The target is a bacterial DUF3764 domain-containing protein, possibly represented here by a single domain.

Target sequence: MTTVFLKFEIRNTFAEWEQSFYSHQPMARSAGIFHLYHGHAPDNEKKVCVVLNCLSEAHMQKFMAATGEDIAASGHILESTVTEMYVN

Starting minibinder, 90 residues: SFLEDLKLSPEVKAELRALLDKAREAEKKVNPEFGGSRRYIRAANAVELVRHIVDDSGDGDDDSERTQRIIRRSRRQLREAIEVFSELAQ

The target's site comprised helical residues Y22, Q25, R29, S30, A31 and H59, strand residues F34, H35, L36 and H38, and loop residues M1, G32, L55 and S56. The starting binder met it mainly through helix 2, with help from binder loop residues F2 and L3.

Every structure and binding effect described here was predicted by computation, not measured. Each mutant was made from, and compared with, the best design so far, called the reference. All edits were in the binder.

## Mutant 1

S37I+E48D+D56E was predicted to stabilize the complex and became the reference. All three edits lay in helix 2. I37 packed against target Y22, whereas serine had made no lasting contact. D48 kept glutamate's packing against target R29 and added a salt bridge, while E56 only grazed target L55 and H59.

Binder R38 gained a salt bridge to target E18 and a hydrogen bond to target H38, and binder I41 reached target Q25, although binder N45 lost its hydrogen bond to target R29. Covering an aromatic ring and pairing charges could both have helped, but no edit was isolated.

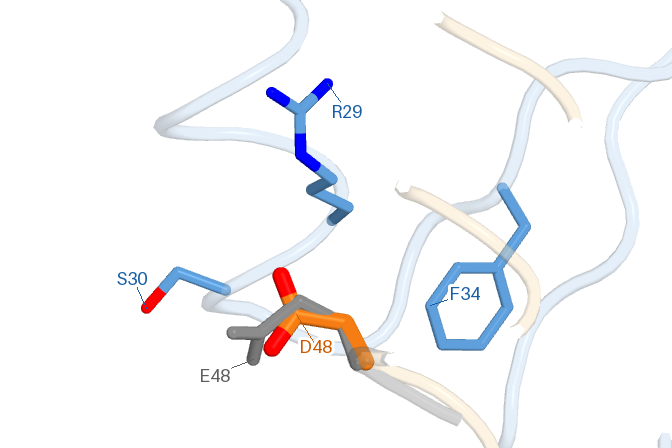
E48D beside target R29, S30 and F34, with the old side chain gray, the new one orange and target residues blue. Here and below, any dashes link polar atoms that lie close in one sampled model; the text goes by what most predictions agree on, which may be fewer bonds.

## Mutant 2

V12T+I37S+L49F was predicted to bind worse and was dropped. Serine at 37 gave up the packing on target Y22, and the recent gains at binder R38 and I41 vanished. In helix 2, F49 kept leucine's contacts with target M1 and F34 and added target L55, apparently without compensating. Position 12, in helix 1, stayed off the interface.

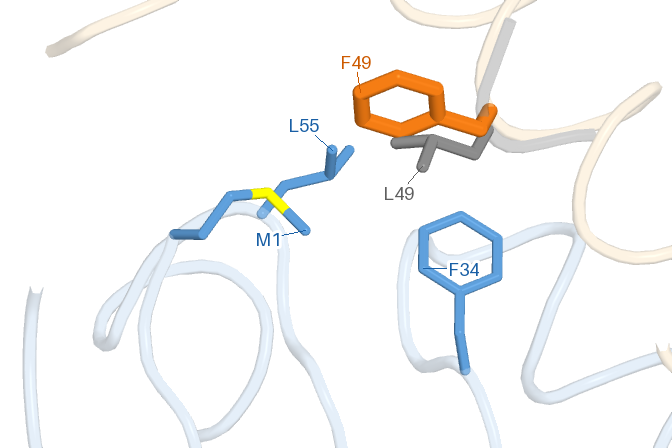
L49F beside target M1, F34 and L55.

## Mutant 3

With E25A+Q77L, predicted binding improved, giving a new reference. Neither position, in helices 1 and 3 respectively, had a steady target contact before or after, so contacts did not explain the gain. Alanine and leucine both favor helices and may have supported the binder's fold.

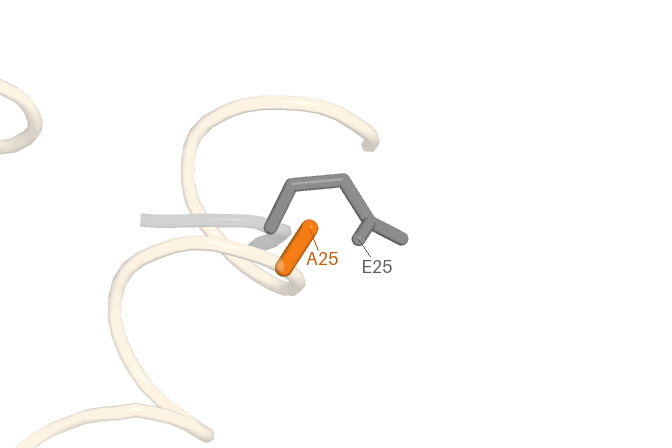
E25A, with no target residue near enough to draw.

## Mutant 4

R38Y+I41V, in helix 2, was predicted to destabilize the complex greatly and was discarded. Tyrosine preserved hydrogen bonding to target H38 but, being uncharged, lost the salt bridge to target E18. Valine, one carbon smaller than isoleucine, retained target H35 but no longer reached target Y22 or Q25. Farther along, binder L49 lost target M1, and binder H52 lost its hydrogen bond to the target R29 backbone. Either edit could have been responsible.

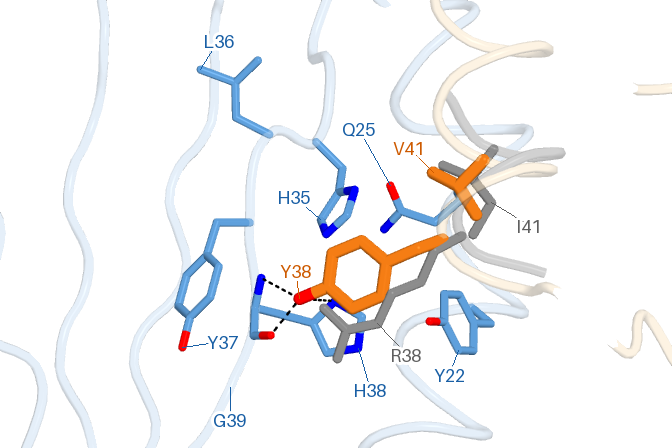
R38Y+I41V among target Y22, Q25, H35 and H38.

## Mutant 5

A44Q made predicted binding far worse and was not kept. The alanine, in helix 2, had rested against target R29. Glutamine still packed there and even added a hydrogen bond, but binder N45 lost its packing on that arginine, and binder R51 lost its hydrogen bond to the target S30 backbone. The longer side chain probably crowded a close fit.

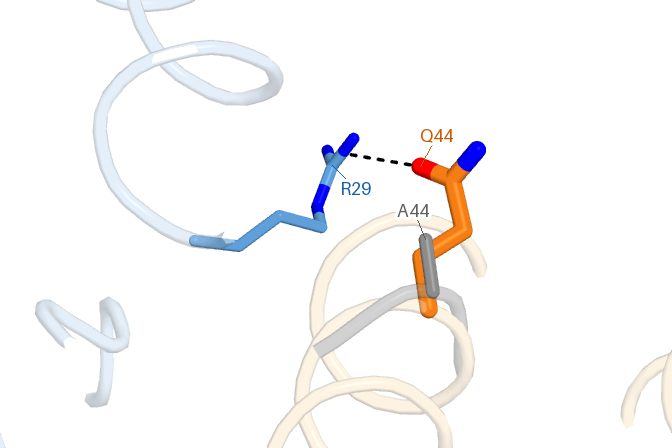
A44Q beside target R29.

## Mutant 6

A44L was predicted to destabilize the complex severely, so alanine stayed. This mutant could not be placed reliably on the target. Since polar glutamine and nonpolar leucine both fared badly, size next to target R29 was the likelier problem.

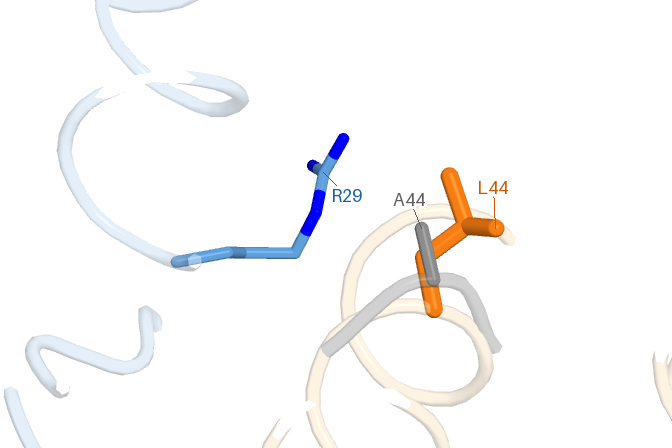
A44L beside target R29.

## Mutant 7

R24Y left predicted binding about the same, and the reference stood. Neither side chain engaged the target from this helix 1 position, which may explain why exchanging a charge for a ring mattered little.

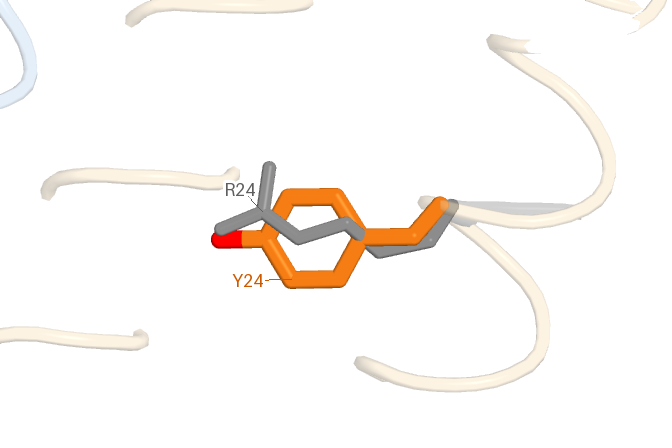
R24Y, with no target residue within drawing range.

## Mutant 8

H52E was predicted to bind far worse and was rejected. From helix 2, histidine had hydrogen-bonded to the backbone of target R29, S30 and G32 and packed against target G32 and L55. With glutamate, no dependable binding arrangement emerged. Carbonyls exposed at the end of a helix welcome hydrogen-bond donors, so a carboxylate, which cannot donate and has no ring to pack, was plausibly a poor match.

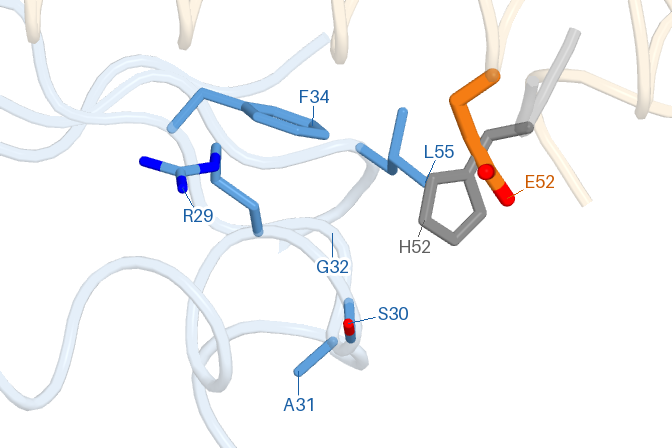
H52E among target R29, S30, G32 and L55.

## Mutant 9

For R38Q+N45T+D48Q, the prediction was strong destabilization, and the reference was retained. In helix 2, R38 and D48 had formed salt bridges with target E18 and R29 respectively, while N45 had packed on target R29 and F34 and hydrogen-bonded to the target H35 backbone. The edits removed both charges and introduced a branched residue less suited to helices. The mutant's placement was too uncertain to read new contacts, and no single edit could be blamed.

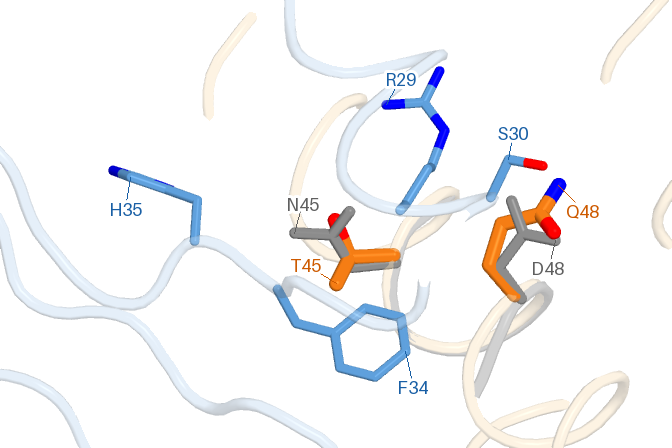
N45T+D48Q laid onto the earlier design's pose, beside target R29, S30, F34 and H35.

## Mutant 10

F34H+G35L+D48E was predicted to bind worse and was set aside. Binder loop positions 34 and 35 made no lasting target contact in either form. Glutamate at 48 packed on target R29 without aspartate's salt bridge, suggesting that geometry mattered as well as charge. Binder I37 also lost target Y22, and binder R38 lost its links to target E18 and the target H38 backbone. Replacing the flexible loop glycine may have contributed.

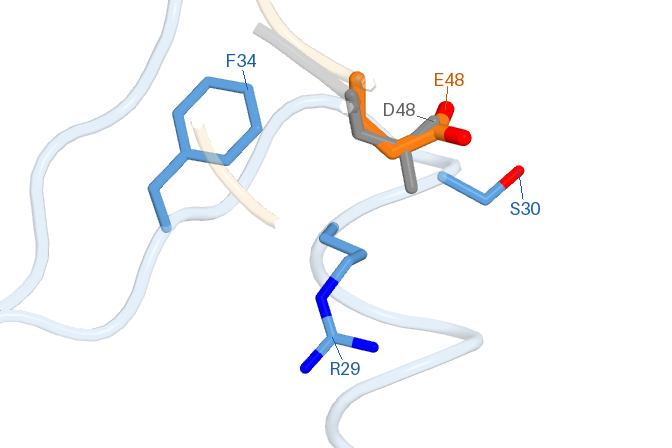
D48E beside target R29, S30 and F34.

## Mutant 11

R38Q+Y40D+H52E was predicted to destabilize the complex greatly and went no further. These helix 2 edits replaced the arginine that met target E18 and H38, a tyrosine that brushed target R29, and the backbone-binding histidine. No trustworthy bound structure resulted. H52E alone had been similarly damaging, so little could be learned about the other two.

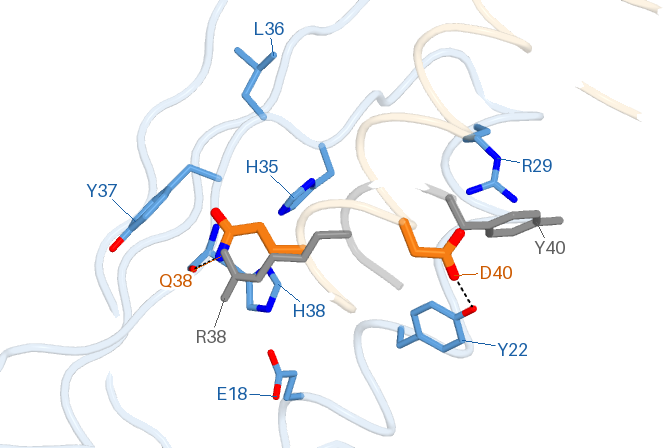
R38Q+Y40D among target E18, Y22, R29 and H38.

## Mutant 12

R38L was predicted to bind better and became the reference. Leucine gave up arginine's salt bridge to target E18 and hydrogen bonds to target H38, packing instead against target Y22. Binder I41 and N45 also lost their contacts with target H35. Exposed polar interactions compete with water, so nonpolar cover for the tyrosine may have been worth more than the lost bonds.

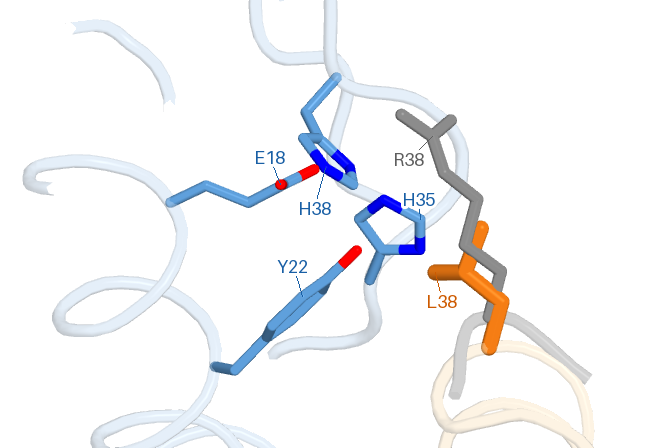
R38L among target E18, Y22, H35 and H38.

## Mutant 13

Predicted binding was far worse with E27Q+G35R+R72A, which was dropped. Position 27, in helix 1, lost a glancing contact with target R29, while loop position 35 and helix 3 position 72 stayed off the target. Yet binder I37 and L38 both lost target Y22, and binder I41 lost target Q25, although binder E56 gained a hydrogen bond to target H59. An indirect shift of helix 2, perhaps from replacing the glycine, was one possible cause.

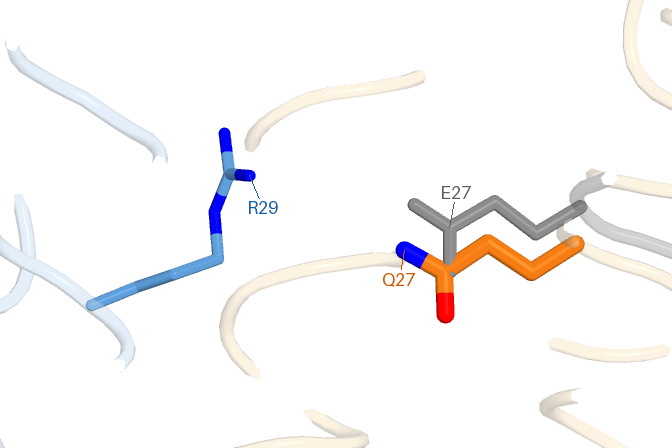
E27Q beside target R29.

## Mutant 14

A44D+L49V was predicted to destabilize the complex sharply and was not adopted. Alanine had packed on target R29, and leucine on target M1 and F34, but the mutant found no reliable placement. Despite its complementary charge, aspartate may have crowded the arginine, as inferred for other larger residues at 44. Valine may also have been too short for the nonpolar patch.

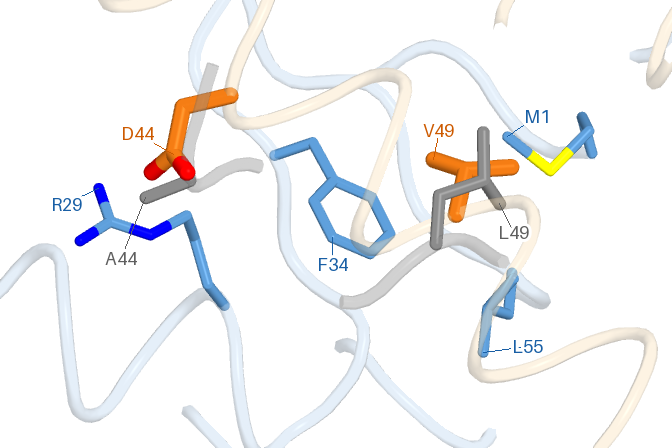
A44D+L49V among target M1, R29, F34 and L55.

## Mutant 15

E33S+V84T was predicted to be roughly neutral and was not carried forward. Loop position 33 and helix 3 position 84 lacked steady target contacts both before and after.

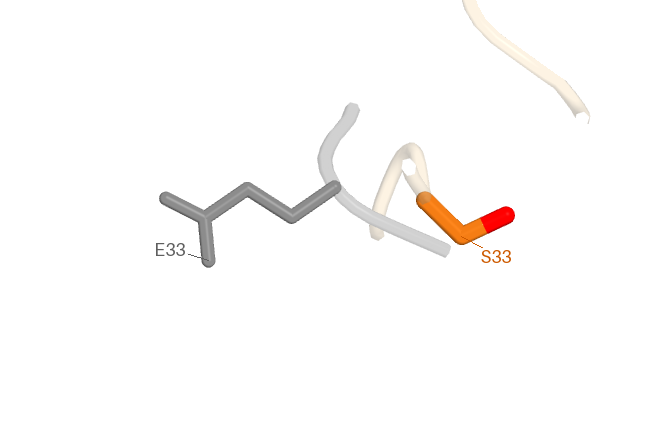
E33S, with no target residue close enough to show.

## Mutant 16

With F34G+D62P, the complex's predicted stability hardly changed, and the reference remained. Neither loop position engaged the target in either design. Binder F2 lost target L55 and binder L38 lost target Y22, at no evident cost.

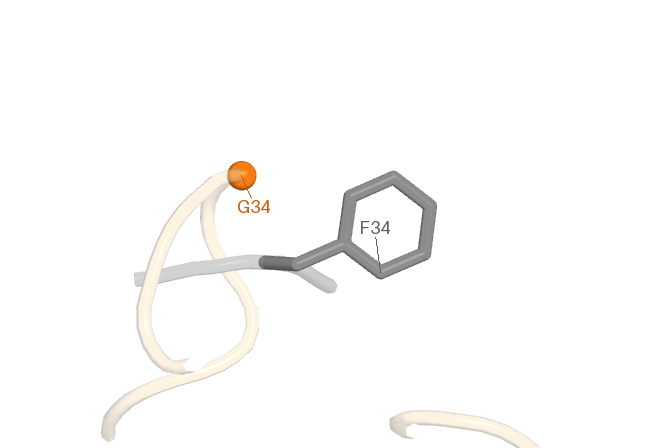
Binder edit F34G, with no target residue near enough to draw.

## Mutant 17

K7R+E27Q was predicted to bind about as well as the reference and was not kept. Loop position 7 stayed clear of the target, and Q27 grazed target R29 as glutamate had. Binder N45 lost its packing on target R29, and binder L38 again lost target Y22, so that contact alone probably did not explain the gain from R38L. The result also suggested that E27Q was not the main problem in mutant 13.

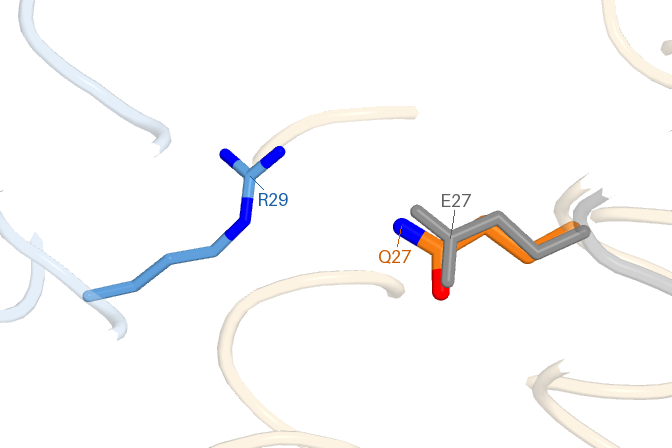
E27Q next to target R29.

## The resulting design

The best design was mutant 12, which carried E25A+S37I+R38L+E48D+D56E+Q77L. It was predicted to bind far better than the start, with a confidently modelled interface.

Final sequence: SFLEDLKLSPEVKAELRALLDKARAAEKKVNPEFGGILRYIRAANAVDLVRHIVDESGDGDDDSERTQRIIRRSRRLLREAIEVFSELAQ

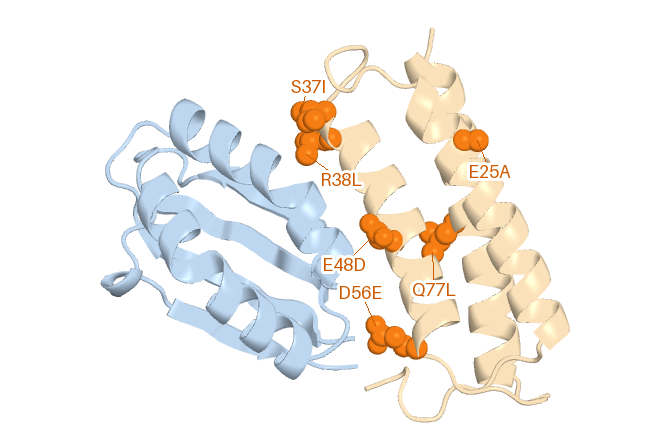
The whole final complex, with the target pale blue, the binder pale orange and side chains that differ from the start as orange spheres.

## What this target wants

The predictions favored a binder helix combining nonpolar packing with well-placed polar groups. Aliphatic binder residues I37, L38 and I41 covered target Y22, while binder L49, F2 and L3 met the nonpolar patch of target M1, F34 and L55. Around target R29, the favored binder set was a small A44, a packing N45 and a salt-bridging D48. Binder R42, R51 and H52 offered hydrogen bonds to the target backbone, at L36 and around S30.

Single edits gave the firmest support to leucine over arginine at binder position 38, alanine at 44 and histidine at 52. The predictions argued against bulk at 44 and glutamate at 52. Less certainly, because those edits came in combinations, they also argued against shortening binder I41 or L49, lengthening binder D48, or replacing binder G35.